Researcher: How does a binder grip a helical surface where greasy side chains lie among negatively charged glutamates? The target is a four-helix bundle protein from the Patescibacteria group, and the design is a 94-residue minibinder.

Target: MQELVALVYKLCKSLPEDEKYGLISQMKRAAVSVLSNFVEGYLKSSKKEKLLYLERSATSLLELEAQVEVCLVLGYLNESDSQIFSQKKSEVGYLLHRYKSKII

Starting binder: SRVERIERRVLLALKSPEGQRVLEILLERHVSDPEVRRRIREKFSKVDTPEDLKEALKEILKMGPGATPVVTKFFMFAGAAFTGGDRRALLRIL

Backbone model:
């Protein structure tokens, strides 16, 4: 999960400065939210709360993917960046899925 | 290419009745100024080609803090609509 955050910060270096308070800010926040919601849910004692935070983590990952897609359409990121992101997104998505299965 | 697939999904969603309903919900949720909502709506209404989409996004993303979540959540909708439509994914957008 920390590798996803590091990747997003690296990808944001390719974005134009006028996105600092728009796309860049939102992408960094979404990446951190994937990690922070996962950790918060892990620390909860109830299954219901664990699943709530896990859902929030998964939603943040979907938001991040959409933000990367916007960057691709705008030409801020290239096909290689897209492939690297997709691989990391799949790895994180699989971890979230496996953890959810342990809770149910 | 991946970009071309993304562009196609978004363009189709913009032309669909469902996409227009989602766009209106997102504008109401994230943009409080009615004039800004109108400007965003107008920019999207003129999009027919991938080049139109790129230019519209550049302009829309400058229209204030609420414009960015409108754009990104619309892209989420377009992705969900063309991968078999998960109802829960659509509800998260809203």
């Amino acid at each position: 999960m920390q590798e996803l955050v590091a990747l997003v910060y690296k990808l944001c270096k390719s974005l134009p400065e006028d996105e600092k308070y728009g796309l860049i800010s939102q992408m960094k926040r979404a990446a951190v939210s994937v990690l922070s919601n996962f950790v918060e849910g892990y620390l909860k004692s109830s299954k219901k709360e664990k699943l709530l935070y896990l859902e929030r983590s998964a939603t943040s990952l979907l938001e991040l993917e959409a933000q990367v897609e916007v960057c691709l359409v705008l030409g801020y990121l290239n096909e290689s960046d897209s492939q690297i992101f997709s691989q990391k997104k799949s790895e994180v998505g699989y971890l979230l899925h496996r953890y959810k299965s342990k809770i149910i | 290419s991946r970009v071309e697939r993304i562009e196609r999904r978004v363009l189709l969603a913009l032309k669909s009745p469902e996409g227009q309903r989602v766009l209106e919900i997102l504008l109401e949720r994230h943009v409080s100024d009615p004039e800004v909502r109108r400007r965003i709506r107008e920019k999207f209404s003129k999009v027919d080609t991938p080049e139109d989409l790129k230019e519209a996004l550049k302009e829309i993303l400058k229209m204030g803090p609420g414009a960015t979540p409108v754009v990104t959540k619309f892209f989420m909708f377009a992705g969900a609509a063309f991968t078999g439509g998960d109802r829960r994914a659509l509800l998260r957008i809203l």

Modeller: Nonpolar groups tend to seek cover from water, while charges need water or a partner. All structures and binding effects here are computed, not measured. Each candidate modifies the template, the best design so far.

Researcher: What does Val3→Asn/Glu7→Ile/Arg9→Lys do in binder helix 1?

Modeller: The modelled interaction is essentially unchanged. Positions 3 and 7 still touch target Leu72 and Val73, respectively. Asn3 adds a backbone hydrogen bond to target Glu79, perhaps offsetting the loss of Arg9's salt bridge to target Glu69.

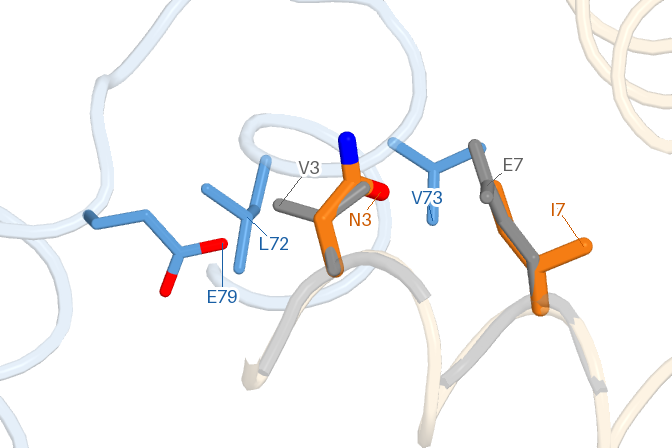
Val3→Asn/Glu7→Ile, with old side chains gray, new ones orange, and target Leu72, Val73 and Glu79 blue. Dashes in these pictures mark polar contacts in a single prediction; only those that persist from model to model count as bonds in the text.

Researcher: And Ile6→Ala/Leu61→Ile/Lys73→His, in helices 1, 4 and 5?

Modeller: That is predicted to destabilize the complex. Unlike isoleucine, Ala6 falls short of target Val73, and His73 turns a salt bridge with target Glu63 into a hydrogen bond. Either could matter; position 61 stays peripheral.

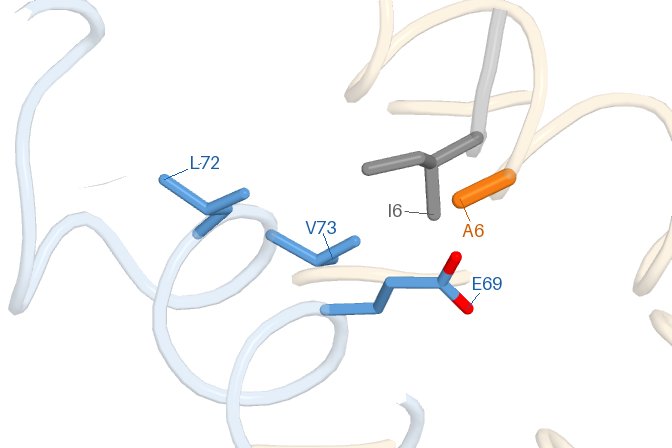
Ile6→Ala beside target Glu69, Leu72 and Val73.

Researcher: What about Ile6→Val/Leu53→Ile/Phe75→Leu, in the same helices?

Modeller: This candidate is expected to be a weaker binder. Val6 keeps its partners, but Ile53 only grazes target Val73 and Leu75 loses it. Binder Lys73 also loses its salt bridge. The replacements are all hydrophobic, so shape and reach probably matter too.

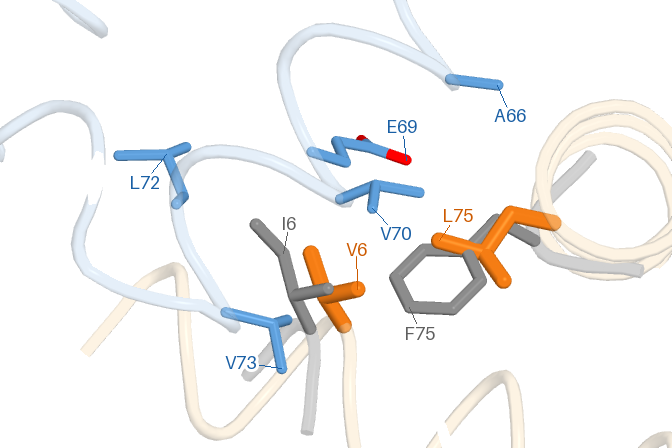
Phe75→Leu/Ile6→Val with target Glu69, Val70 and Val73.

Researcher: How does Pro69→Tyr/Thr72→Tyr/Phe75→Asn fare in helix 5?

Modeller: The modelled interaction gets much weaker. Tyr69 stays marginal, while Tyr72 reaches beyond target Gln67 to Leu23, Gln26 and Val70. Asn75 makes hydrogen bonds but abandons the phenyl ring's contacts with target Val70 and Val73, plausibly the main cost.

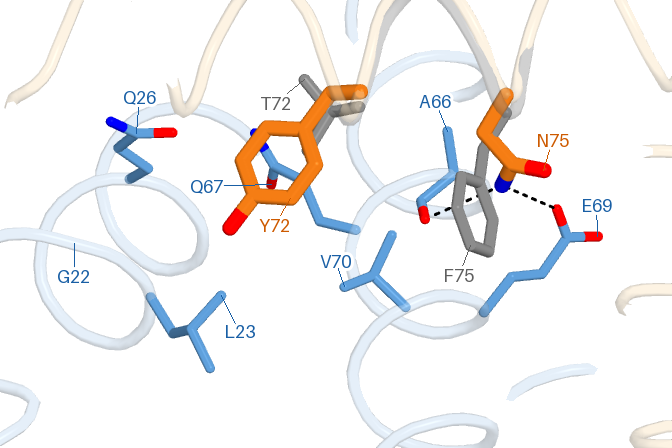
Thr72→Tyr/Phe75→Asn with target Leu23, Gln67, Val70 and Val73.

Researcher: And Pro69→Gln/Gly79→Arg/Ala89→Leu, in helices 5 and 6?

Modeller: These are predicted to stabilize the complex, and the candidate becomes the template. The old residues offer little contact. Now Gln69 rests against target Gln26, Arg79 forms salt bridges with target Glu65 and Glu69, and Leu89 meets target Leu62. Charge pairing and hydrophobic burial may both help, though their shares are unresolved.

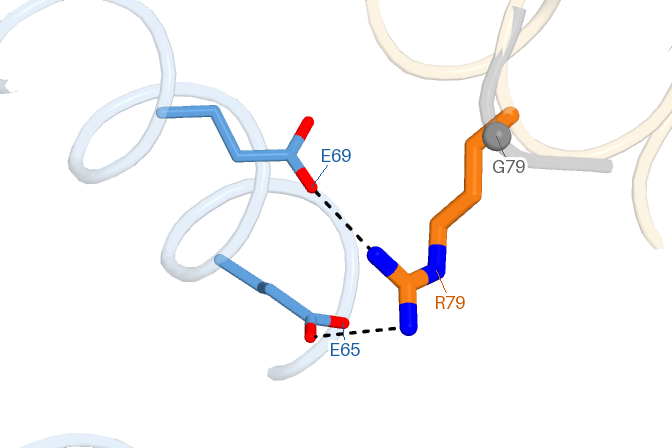
Gly79→Arg with target Glu65 and Glu69.

Researcher: What follows from Val3→Arg/Val47→Ala/Thr72→Val?

Modeller: Predicted binding holds level. Arg3 extends from target Leu72 to Val73 and Glu79, while Val72 keeps target Gln67 but loses Glu63. Loop position 47 has no lasting contact either way.

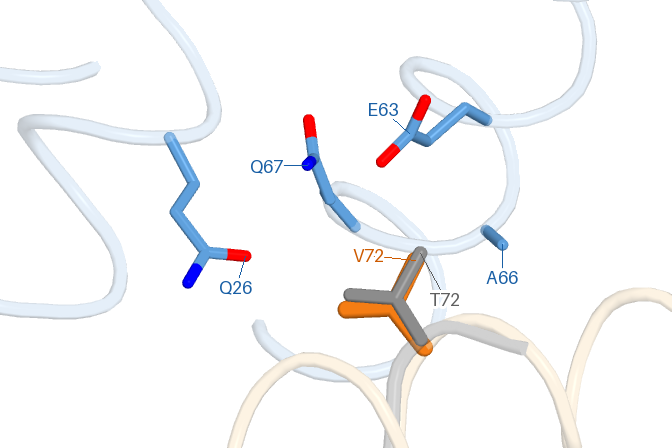
Thr72→Val near target Glu63 and Gln67.

Researcher: And Lys54→Asn/Val71→Phe/Met76→Tyr, in helices 4 and 5?

Modeller: A much weaker binder is expected. Asn54 trades packing against target Val73 for a hydrogen bond to its backbone. Phe71 loses target Val70, and Tyr76 keeps target Leu62 but loses Glu63. The rings may fit poorly where a small or flexible side chain sits comfortably.

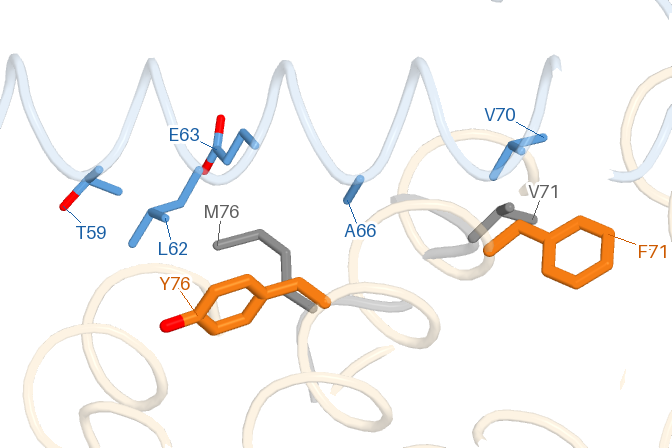
Met76→Tyr/Val71→Phe with target Leu62, Glu63 and Val70.

Researcher: What does Ile6→Phe/Arg9→Tyr/Leu53→Gln do?

Modeller: It is predicted to destabilize the complex greatly. Phe6 shifts from target Val73 to Leu72, Tyr9 cannot keep the salt bridge to target Glu69, and Gln53 puts a polar amide by target Val73. Both charge and hydrophobic matching appear to suffer.

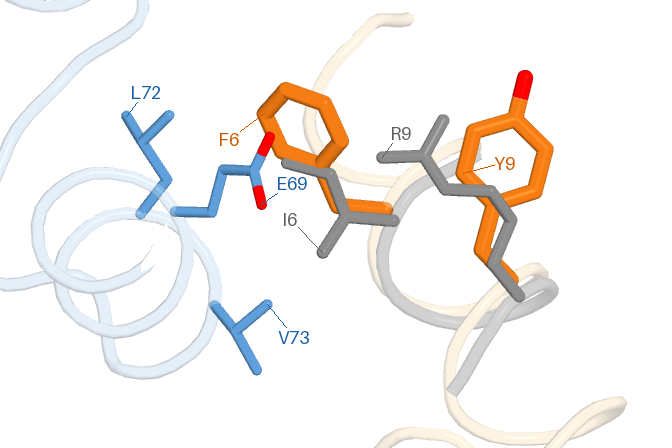
Ile6→Phe/Arg9→Tyr beside target Glu69, Leu72 and Val73.

Researcher: How about Ile6→Thr/Thr72→Ile/Phe75→Tyr?

Modeller: The modelled interaction becomes far weaker. Thr6 hydrogen-bonds to target Glu69 and Ile72 gains target Ala66 and Val70, but positions 6 and 75 both release target Val73. Binder Arg9's salt bridge also disappears. The added hydroxyls may suit this nonpolar patch poorly.

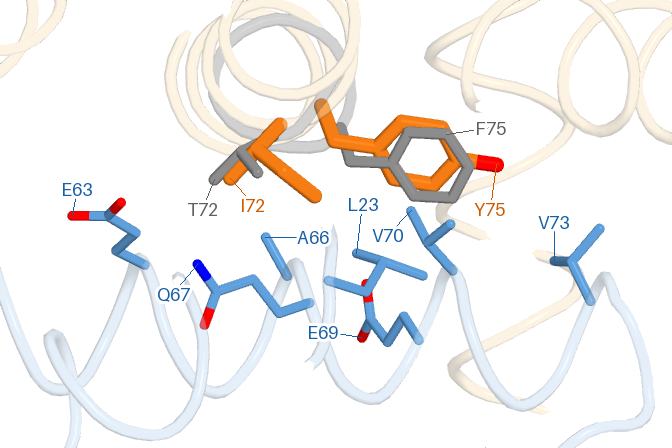
Thr72→Ile/Phe75→Tyr with target Ala66, Gln67, Val70 and Val73.

Researcher: And Lys58→Arg/Arg79→Lys/Arg88→Gln, across helices 4 to 6?

Modeller: Expected binding is about the same. Lys79 preserves the bridges to target Glu65 and Glu69, suggesting that either positive side chain serves. Position 58 loosens from target Leu74 and position 88 loses its bridge to target Glu55, without evident net cost.

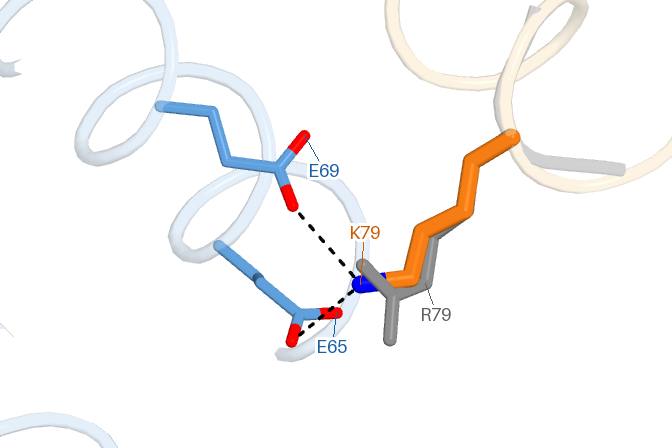
Arg79→Lys with target Glu65 and Glu69.

Researcher: What happens with Leu53→Phe/Thr68→Arg/Arg88→Gln?

Modeller: Predicted stability hardly moves. Phe53 still covers target Val73. In helix 5, Arg68 keeps target Gln26 and exchanges Leu23 for Gly22. The bridge from position 88 to target Glu55 again seems dispensable.

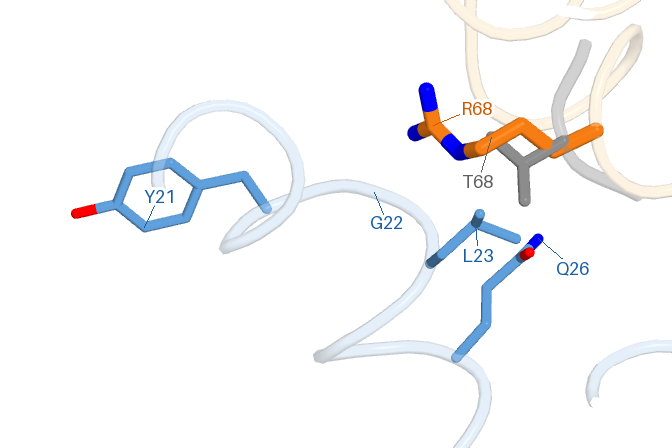
Thr68→Arg near target Gly22, Leu23 and Gln26.

Researcher: And Gln69→Glu/Phe75→Tyr/Arg79→Met?

Modeller: This is expected to be a far weaker binder. The binder's new glutamate pairs with target Arg29 but approaches the like-charged Glu63. Neutral Met79 forfeits the bridges to target Glu65 and Glu69. Once more, Tyr75 loses target Val73 and binder Arg9 loses its bridge, casting suspicion on tyrosine without isolating it.

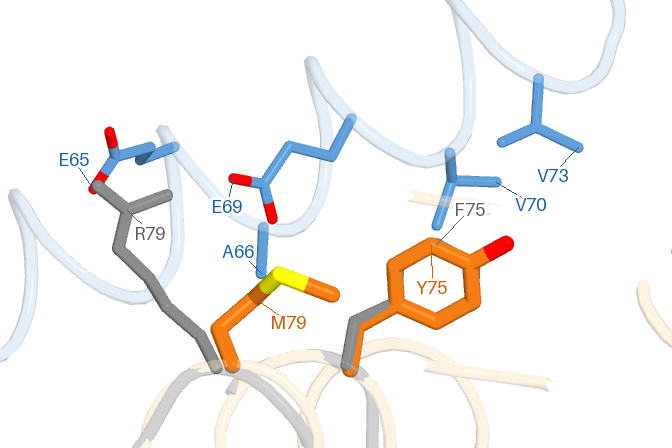
Phe75→Tyr/Arg79→Met with target Glu65, Glu69 and Val73.

Researcher: What about Arg2→Leu/Arg92→Leu/Ile93→Ala, near the binder's ends?

Modeller: The modelled interaction stays comparable. Position 2 gives up hydrogen bonds to target Ser82 and Ser86, and position 92 its bridge to target Glu55 and hydrogen bond to Thr59. Position 93 remains unengaged. Water may readily substitute for these outlying polar links.

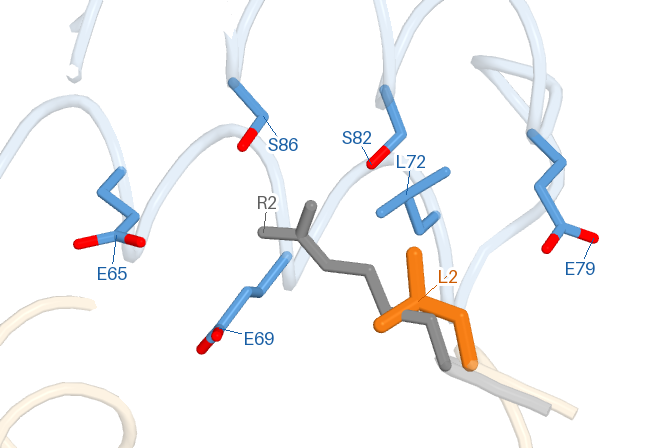
Arg2→Leu with target Leu72, Glu79, Ser82 and Ser86.

Researcher: How does Leu57→Trp/Lys73→Tyr/Arg88→Trp fare?

Modeller: Strong destabilization is predicted. In helix 4, Trp57 merely brushes target Leu74, which leucine fits against. Tyr73 replaces the bridge to target Glu63 with a hydrogen bond, and Trp88 loses target Glu55. Since that last loss is tolerated elsewhere, excess bulk or the missing Lys73 charge seems likelier to blame.

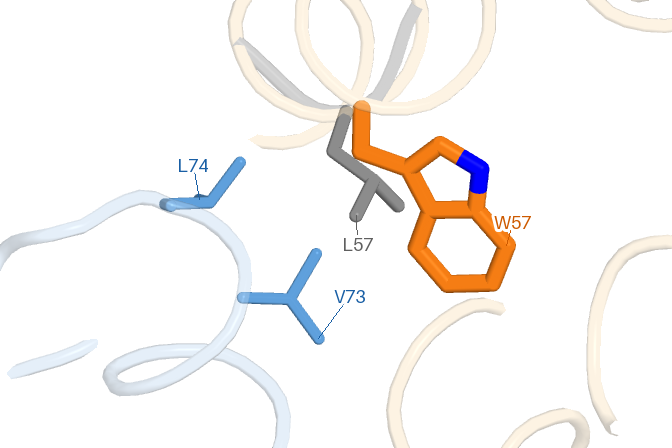
Leu57→Trp beside target Val73 and Leu74.

Researcher: And Arg9→Tyr/Gln69→Pro/Arg79→His?

Modeller: The modelled interaction gets weaker. Pro69 leaves target Gln26, while Tyr9 and the mostly neutral His79 drop the arginines' salt bridges. Leaving target Glu65 and Glu69 without those partners probably hurts.

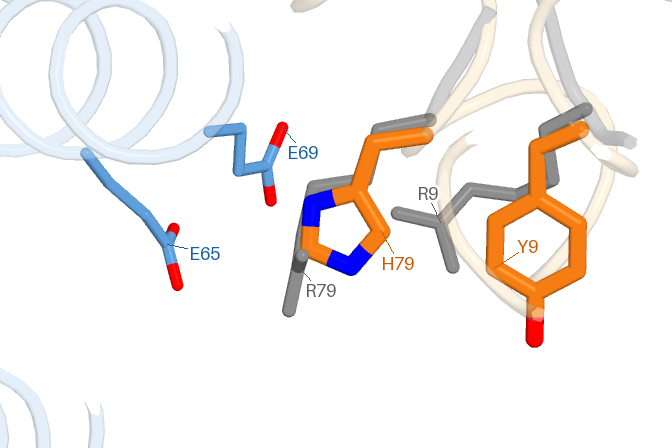
Arg79→His/Arg9→Tyr with target Glu65 and Glu69.

Researcher: What does Thr68→Ile/Arg92→Ala/Ile93→Ala do?

Modeller: It is expected to give a stronger binder, which becomes the template. Ile68 keeps target Leu23 and Gln26 and adds Gly22. Ala92 sheds the polar links to target Glu55 and Thr59, Ala93 stays unengaged, and binder Gln69 loses target Gln26. Similar replacements at 92 and 93 appear in a neutral candidate, so Ile68's extra nonpolar surface is a plausible, unproven cause.

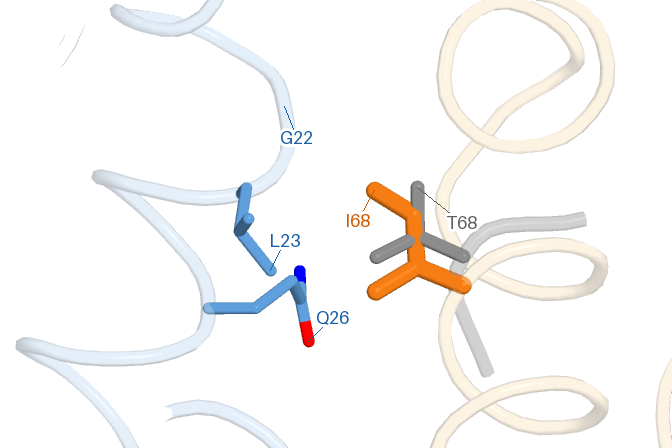
Thr68→Ile near target Gly22, Leu23 and Gln26.

Researcher: And Ile6→Val/Glu7→Arg/Thr72→Ile?

Modeller: That is predicted to destabilize the complex. Positions 6 and 7 keep their partners, but Ile72 loses target Glu63 and threonine's hydrogen bond to target Gln67. Binder Ile68 also slips off target Leu23 and Gln26. These losses apparently outweigh new bridges from binder Arg2 to target Glu65 and Glu69.

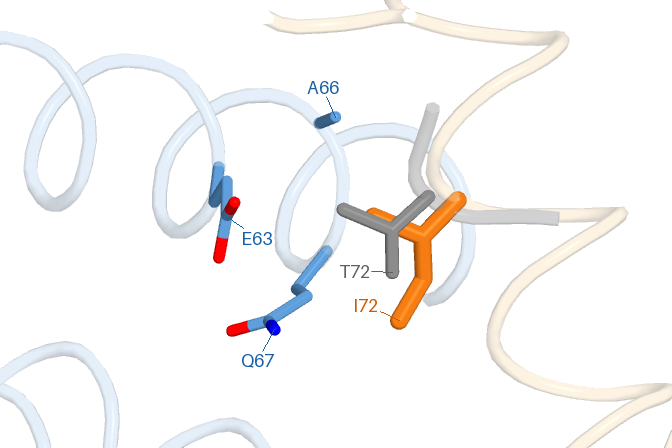
Thr72→Ile with target Glu63, Ala66 and Gln67.

Researcher: Which design is best overall?

Modeller: The one combining Pro69→Gln/Gly79→Arg/Ala89→Leu with Thr68→Ile/Arg92→Ala/Ile93→Ala. It is predicted to bind far more strongly than the starting design, with a confidently modelled interface.

Final binder: SRVERIERRVLLALKSPEGQRVLEILLERHVSDPEVRRRIREKFSKVDTPEDLKEALKEILKMGPGAIQVVTKFFMFARAAFTGGDRRLLLAAL

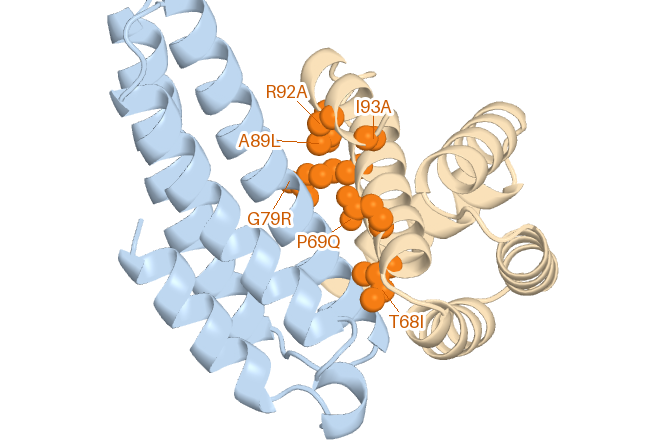
The final complex, with the target pale blue, the binder pale orange, and side chains that differ from the start as orange spheres.

Researcher: What does this target want from a binder?

Modeller: The predictions favor closely fitted nonpolar cover for target Val70, Val73 and Leu74, supplied by binder Ile6, Leu53, Leu57 and Phe75. Binder Ile68 extends that cover to target Leu23, and binder Met76 and Leu89 to target Leu62.

They also favor positive partners for the neighboring acids: binder Arg9 for target Glu69, Lys73 for target Glu63, and arginine or lysine at 79 for target Glu65 and Glu69. Binder Thr72 offers a hydrogen bond to target Gln67, though valine appears tolerated. Charges at binder positions 2, 88 and 92 seem optional.

Because replacements come in groups, the warnings are inferences: the predictions disfavor shrinking or adding polarity at binder positions 6 and 75, bulky rings at 57, 71 and 76, and removing positive charge at 9, 73 and 79.